# Mutating a nanobody against a peptidase M1 C-terminal domain protein

The target is the peptidase M1 leukotriene A4 hydrolase/aminopeptidase C-terminal domain-containing protein from Boreoeutheria.

Target sequence: RAGGATALSAGSGARLSPSPIAGEPLQRELQALAECGLAQQVSAEVAKWVRVNRRPRKRKRKDREEVFEKLLPDQLVLLLEHLLEQKTVTPRTLQSLERIYRLSEQDAEVRHRWCELIVKHKYTKAYRDVERFLQEDQAMGIYLYGELMLSEDPRQQHLALRCFELSREQMDKSSAEVVAEMLF

Starting nanobody, numbered sequentially along the chain: QVQLVESGGGLVQAGGSLRLSCAASESISSFFSIGWFRQAPGPEREFVATIILDDGTTYYRNSVKGRFTISRDNAKNTVYLQMNNMKPEDTAVYYCAARSTEGGLKAKYFDYWGQGTQVTVSS

The two are predicted to dock like this:
């Protein structure tokens, strides 16, 4: 079995040790937030972003601007996970998300989901955020390398190669071998 | 139309050196990358080294880094693989390959291939 309930400590970046038997960590987190009413706040925020994302590109400003709430880091993770379920998120929406929540400056769990949005929607303006994340968080970075290669997009593949070459000497050997098999 | 011709293969003692050459039928600067793959007994071609031709950036398989050096001579339309401190596990058929467009470095992305040259490292 996975080595015990590790670092349930406070602080950003702490991760629950997932267990197949204990159910999905996301579902437990959603249940806890619903009991506090915080999930209702996330659901309302998701709805605002879905409306913003649906707006025609060149509309007059006769609609009122959405007012976005400040969210806790755990709420930001859930918001971004819901937005990852959207088939298409426009570059304008992605730019607004980054600006309003300062996504590039958040903790690793939030930045991981932000990077997934960048990669999924080929949002090239923010590829520097992907580069920084891969240099700073090698544990989560393995999944992001897989996503960069999955689309077979030439720019994303080249980005993955550059990032790996810069960091491979500092990666543990088994992680570097896994990433190398994805890239080469 | 594009042709790549490898040369320089042969038999070498462990610890020895060989230099492979890959001569292209057209300017190597017209490609995104030229690199070397190798195939030992088994189905898979293994990445060895690649040079990106616009900026000279090089990539190496970990097991050859520090021992092998890829380089180019634009005037001769040739890419070289200098192989030093060779080991029996380096024994393989070595293929030169070229990729026209930007992208990844897996074998399946390379458009043009040479016929291969045998390299054998005896212990």
């Amino acid at each position: 079995r996975a080595g015990g309930a590790t670092a349930l400590s406070a602080g950003s970046g702490a991760r629950l040790s997932p267990s197949p038997i204990a159910g999905e960590p996301l579902q437990r987190e959603l249940q806890a937030l619903a009991e506090c009413g915080l999930a209702q706040q996330v659901s309302a925020e998701v709805a605002k972003w879905v409306r913003v994302n649906r707006r025609p590109r060149k509309r007059k400003r006769k609609d009122r601007e959405e007012v976005f709430e400040k969210l806790l880091p755990d709420q930001l993770v859930l918001l971004l996970e819901h937005l990852l379920e959207q088939k298409t998120v426009t570059p304008r929406t992605l730019q607004s998300l980054e600006r309003i929540y300062r996504l590039s400056e958040q903790d690793a769990e939030v930045r991981h989901r932000w990077c997934e949005l960048i990669v999924k929607h080929k949002y090239t303006k923010a590829y520097r955020d992907v580069e920084r994340f891969l240099q700073e968080d090698q544990a989560m970075g393995i999944y992001l390398y897989g996503e960069l290669m999955l689309s077979e997009d030439p720019r994303q593949q080249h980005l993955a190669l550059r990032c790996f070459e810069l960091s491979r000497e500092q990666m543990d050997k088994s992680s570097a071998e896994v990433v190398a098999e994805m890239l080469f | 139309q594009v042709q790549l011709v490898e040369s320089g293969g042969g038999l070498v003692q462990a610890g020895g050196s060989l230099r492979l050459s890959c001569a292209a039928s057209e300017s190597i600067s017209s490609f995104f990358s030229i690199g070397w793959f190798r195939q030992a007994p088994g189905p898979e071609r293994e990445f060895v080294a690649t040079i990106i031709l616009d900026d000279g950036t090089t990539y190496y398989r970990n097991s050859v880094k520090g021992r092998f050096t890829i380089s180019r001579d634009n005037a001769k339309n040739t890419v070289y693989l200098q192989m030093n401190n060779m080991k029996p596990e380096d024994t393989a058929v070595y293929y030169c390959a070229a990729r026209s467009t930007e992208g990844g470095l897996k074998a399946k992305y390379f458009d043009y291939w040479g016929q291969g040259t045998q390299v054998t490292v005896s212990s």

All structures here, and every gain or loss in binding, are computed estimates rather than measurements.

## Candidate 1: L105A

Shortening L105 in the binder's CDR3 to alanine improves predicted binding. The leucine rests against target L161 and F184, and the alanine still reaches both. Nearby, binder Y59 adds a contact with target R162, while binder G104 loses its backbone hydrogen bond to target Q157. A methyl group seems sufficient for this hydrophobic spot and may let the loop settle more comfortably. This candidate becomes the current lead.

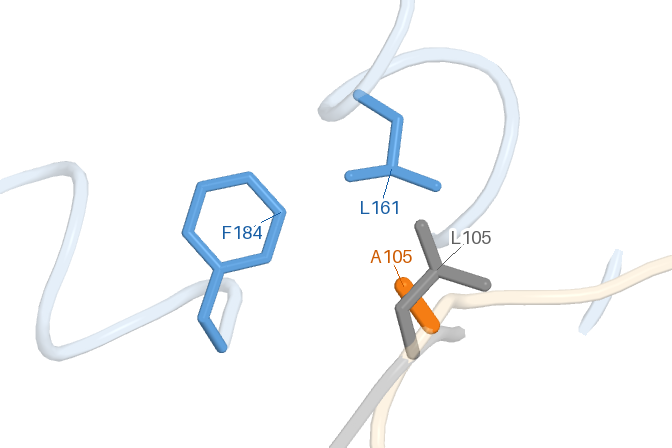
L105A beside target L161 and F184, with the old side chain in gray, the new one in orange and target residues in blue. Throughout, dashed lines are the polar contacts of just the one model drawn; some don't hold up in repeat predictions, and the text doesn't count them.

## Candidate 2: Y59W

With Y59W in CDR2, predicted affinity is much lower. The tyrosine lies against L161, R162 and E165 on a target helix, whereas the tryptophan variant cannot be placed reliably on the target. The larger indole may not fit the space the phenol occupies. The current lead keeps Y59.

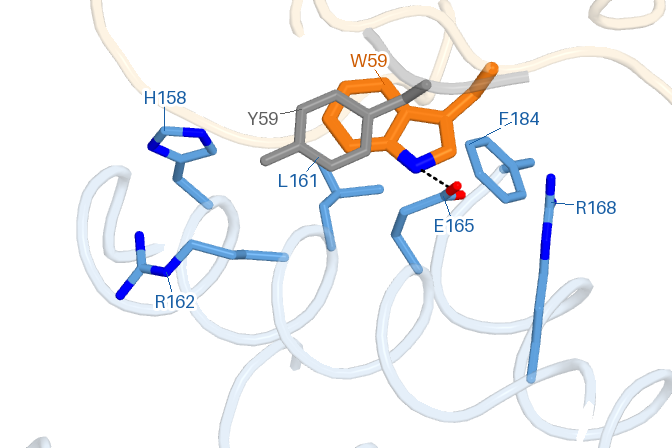
Y59W with target H158, L161, R162, E165, R168 and F184.

## Candidate 3: G103V

G103V in CDR3 sharply reduces predicted binding. The glycine only grazes target P154, H158 and L161, and with valine no dependable binding arrangement emerges. A branched side chain could crowd the helix or restrict a backbone shape that glycine adopts easily. The mutation is dropped.

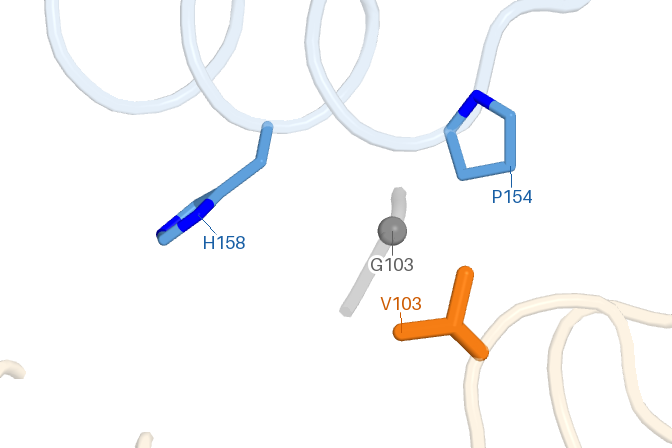
The G103V variant overlaid on the earlier design's pose, with target P154 and H158.

## Candidate 4: E102Q

Predicted affinity is lower when E102 in CDR3 becomes glutamine. The glutamate sits against target R155 and H158 and hydrogen-bonds to the histidine. Glutamine keeps both interactions with H158 but no longer touches R155. Losing that contact, perhaps along with some attraction between acid and arginine, could explain the decline. The current lead is unchanged.

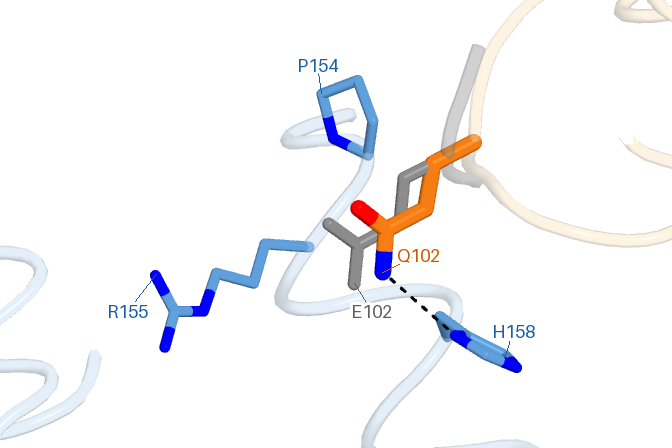
E102Q near target P154, R155 and H158.

## Candidate 5: K106E

Reversing the charge in CDR3 with K106E leaves predicted binding greatly reduced. The lysine lies along L183 and F184 at the end of the target chain, and the glutamate variant has no convincing docked structure. Lysine's long hydrocarbon stem suits those nonpolar neighbours, while a shorter acid may cover them poorly and be repelled by nearby negative groups. K106 stays.

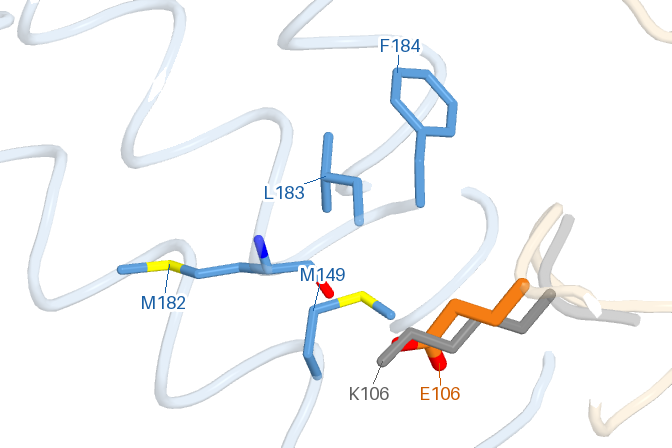
K106E with target M149, M182, L183 and F184.

## Candidate 6: F32L and I52N

Pairing F32L in CDR1 with I52N in CDR2 lowers predicted affinity. F32 presses against target H158, but leucine makes no lasting contact with the target. Position 52 only brushes H158 as either isoleucine or asparagine. Binder Y59 gains a hydrogen bond to that histidine, which evidently does not compensate. The lost aromatic contact is a plausible cause, though the two mutations cannot be separated. Neither is kept.

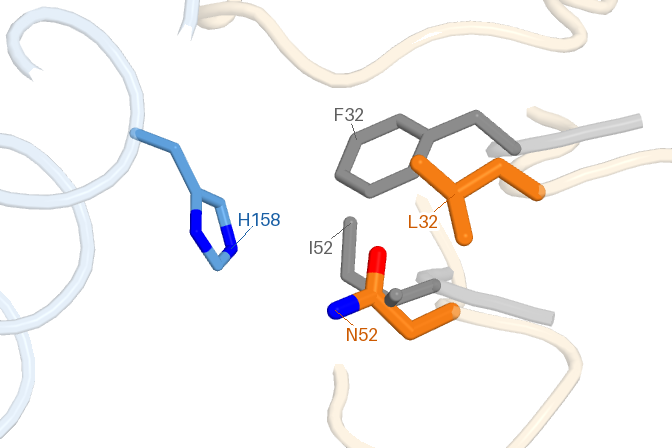
I52N and F32L around target H158.

## Candidate 7: G103D

Aspartate in place of G103 gives a far lower predicted affinity. Glycine's light contacts with target P154, H158 and L161 give way to a complex too uncertain to interpret. Since a nonpolar valine and a charged aspartate fare similarly, the likely issue is room or backbone flexibility more than polarity. The current lead retains its glycine.

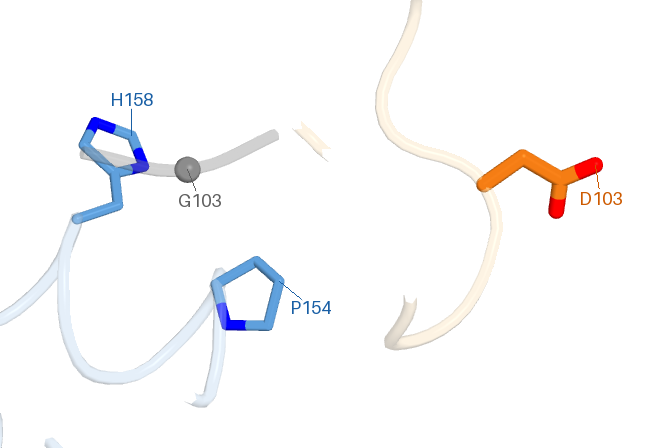
The G103D variant superimposed on the earlier design's pose, beside target P154 and H158.

## Candidate 8: T57K and E102L

Predicted binding is improved by T57K in CDR2 together with E102L in CDR3. Neither threonine nor lysine at 57 holds a consistent contact with the target. L102 gives up the glutamate's hydrogen bond to target H158 but lies against P154, R155 and H158. Binder I52 now also packs against H158, while Y59 loses its contact with R162.

Leucine suits the proline ring, the arginine's stem and the face of the histidine, so nonpolar coverage may be worth more here than the hydrogen bond. The gain still belongs to the pair, as neither mutation is tested alone. Both enter the current lead.

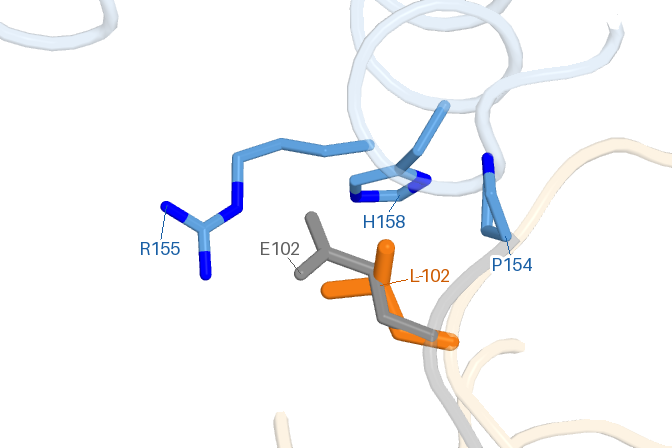
E102L against target P154, R155 and H158.

## Candidate 9: Y109L

The CDR3 mutation Y109L brings a steep fall in predicted affinity. The tyrosine hydrogen-bonds to target E152 and Q157 and also leans on Q157. With leucine, the nanobody's position on the target is unresolved. Leucine has neither a hydroxyl nor a flat ring, so it probably cannot serve this polar patch. Y109 is retained.

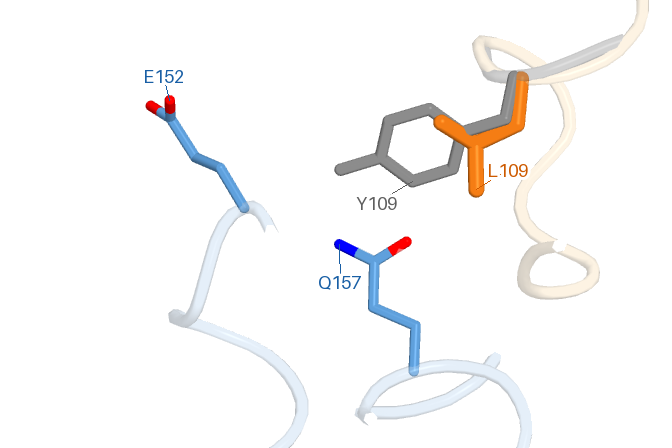
Y109L next to target E152 and Q157.

## Candidate 10: I52E

For I52E in CDR2, predicted affinity is higher. Isoleucine only packs against target H158, while glutamate keeps that contact and adds a hydrogen bond. A carboxylate is a good partner for a histidine NH, which plausibly accounts for the gain. It comes even though binder L102 loses touch with target P154 and binder K57 now sits near the similarly charged target R162. The current lead takes on E52.

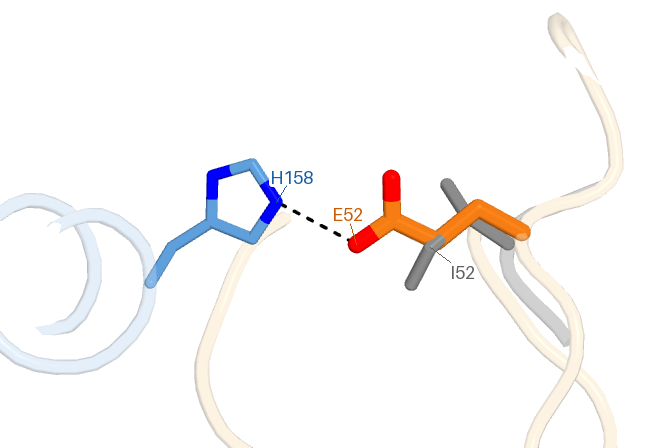
I52E beside target H158.

## Candidate 11: F32Q and G104D

Combining F32Q in CDR1 with G104D in CDR3 reduces predicted binding heavily. In the current lead, F32 rests on target H158 and G104 skims P154, Q157, H158 and L161. The variant yields no trustworthy complex. Removing the aromatic ring or pushing a charge into a close approach could each be responsible. Both mutations are discarded.

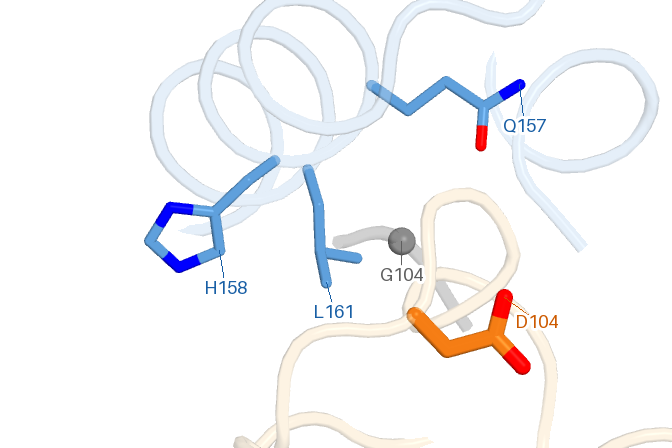
G104D, with the variant laid over the earlier design's pose, near target Q157, H158 and L161.

## Candidate 12: L102N and G104F

Predicted affinity is far lower with L102N and G104F, both in CDR3. L102 normally covers target R155 and H158, with G104 passing close to the same helix, but no clear binding mode is found for this pair. Asparagine offers less nonpolar surface, and phenylalanine may be too bulky for the glycine's place. Their separate effects are unknown, and the current lead stands.

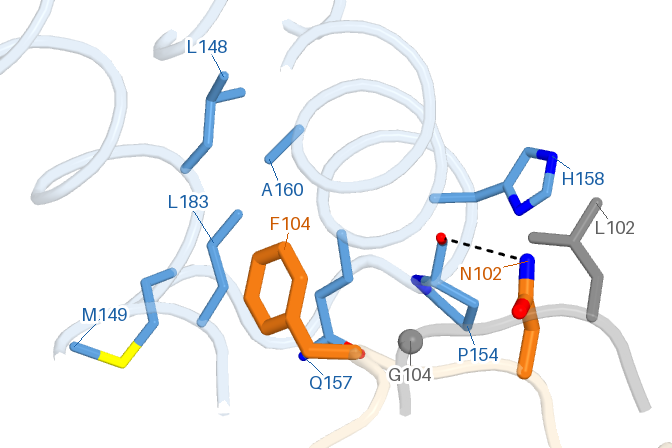
G104F and L102N with target L148, M149, P154, Q157, H158, A160 and L183.

## Candidate 13: F32Y and L102Q

F32Y in CDR1 and L102Q in CDR3 together reduce predicted binding. Y32 trades phenylalanine's packing on target H158 for a hydrogen bond. Q102 also hydrogen-bonds to H158 and still lies against it, but loses R155, as it does in candidate 4. A histidine has only two ring nitrogens, so these polar groups may compete with binder E52 while useful packing is given up. The pair is not carried forward.

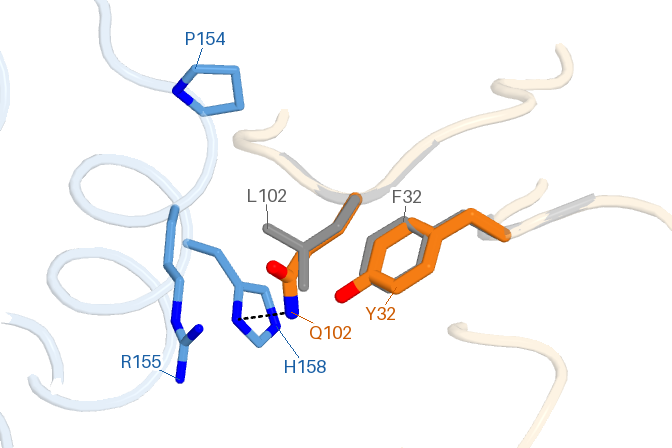
L102Q and F32Y around target P154, R155 and H158.

## Candidate 14: E52R

After E52R in CDR2, predicted binding is greatly reduced. The glutamate both touches and hydrogen-bonds to target H158, whereas the arginine variant has no well-defined placement. Arginine is longer, cannot accept that hydrogen bond, and brings positive charge toward a helix already carrying R155 and R162. Any of these could contribute. E52 remains.

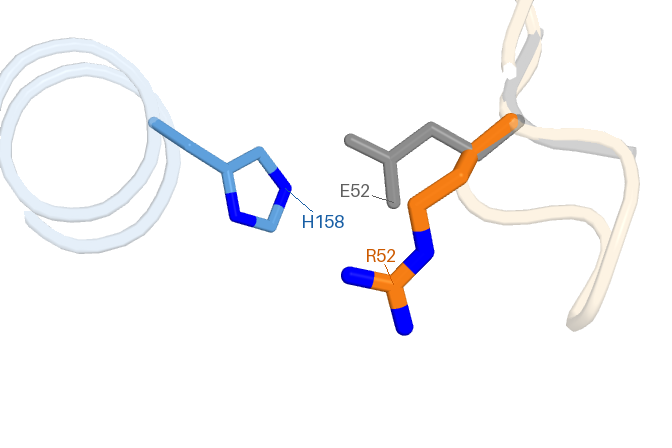
The E52R variant overlaid on the earlier design's pose at target H158.

## Candidate 15: G104R

G104R in CDR3 results in much lower predicted affinity. Glycine passes lightly over target P154, Q157, H158 and L161, and with arginine the modelled complex becomes unreliable. Here the position changes alone, and the result agrees with the paired aspartate and phenylalanine variants. The loop probably needs glycine's small size or flexibility, so G104 is kept.

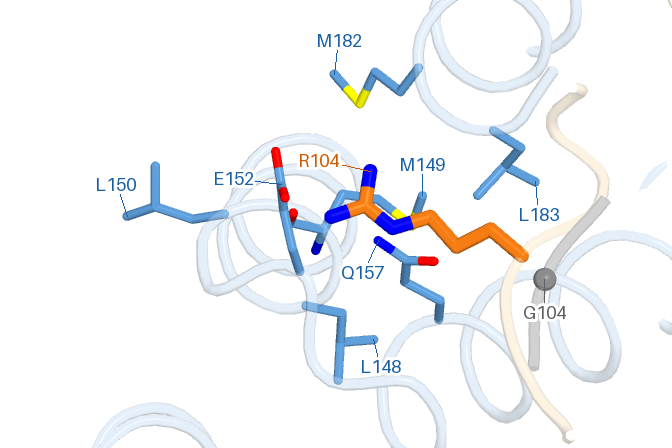
The G104R variant set onto the earlier design's pose, with target L148, M149, L150, E152, Q157, M182 and L183.

## The resulting design

The best design overall is candidate 10, carrying I52E, T57K, E102L and L105A. Its predicted affinity is much higher than that of the starting nanobody, and its modelled interface has moderate confidence.

Final sequence: QVQLVESGGGLVQAGGSLRLSCAASESISSFFSIGWFRQAPGPEREFVATIELDDGKTYYRNSVKGRFTISRDNAKNTVYLQMNNMKPEDTAVYYCAARSTLGGAKAKYFDYWGQGTQVTVSS

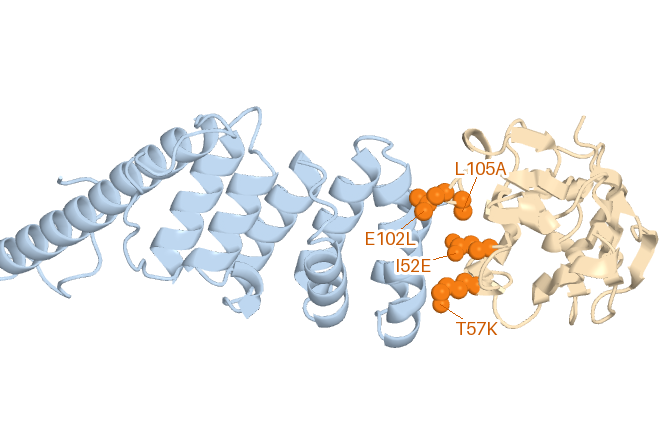
The whole final complex, with the target in pale blue, the binder in pale orange and side chains that differ from the start as orange spheres.

## What this target wants from a binder

The predictions favor surrounding target H158 with a mix of packing and polar contact: binder F32 against it, an acid at 52 to hydrogen-bond with it, and a residue at 102 that also reaches target R155. Leucine fills that last role in the best design, although it arrives together with K57, whose contribution is unclear.

Along CDR3, they favor glycine at 103 and 104 and a small alanine at 105 against target L161 and F184. K106 suits target L183 and F184, and Y109 supplies hydrogen bonds to target E152 and Q157. In CDR2, tyrosine at 59 is preferred over tryptophan against target L161, R162 and E165.

Other modelled contacts are never varied. Binder F47 rests on target F184, the Y60 backbone and N62 hydrogen-bond to target R168, and K65 and K108 form salt bridges with target E165 and E152, respectively.

The predictions argue against adding side chains at 103 or 104, placing arginine at 52 or glutamate at 106, replacing Y109 with leucine, and trading packing around target R155 and H158 for more hydrogen bonds to the same histidine.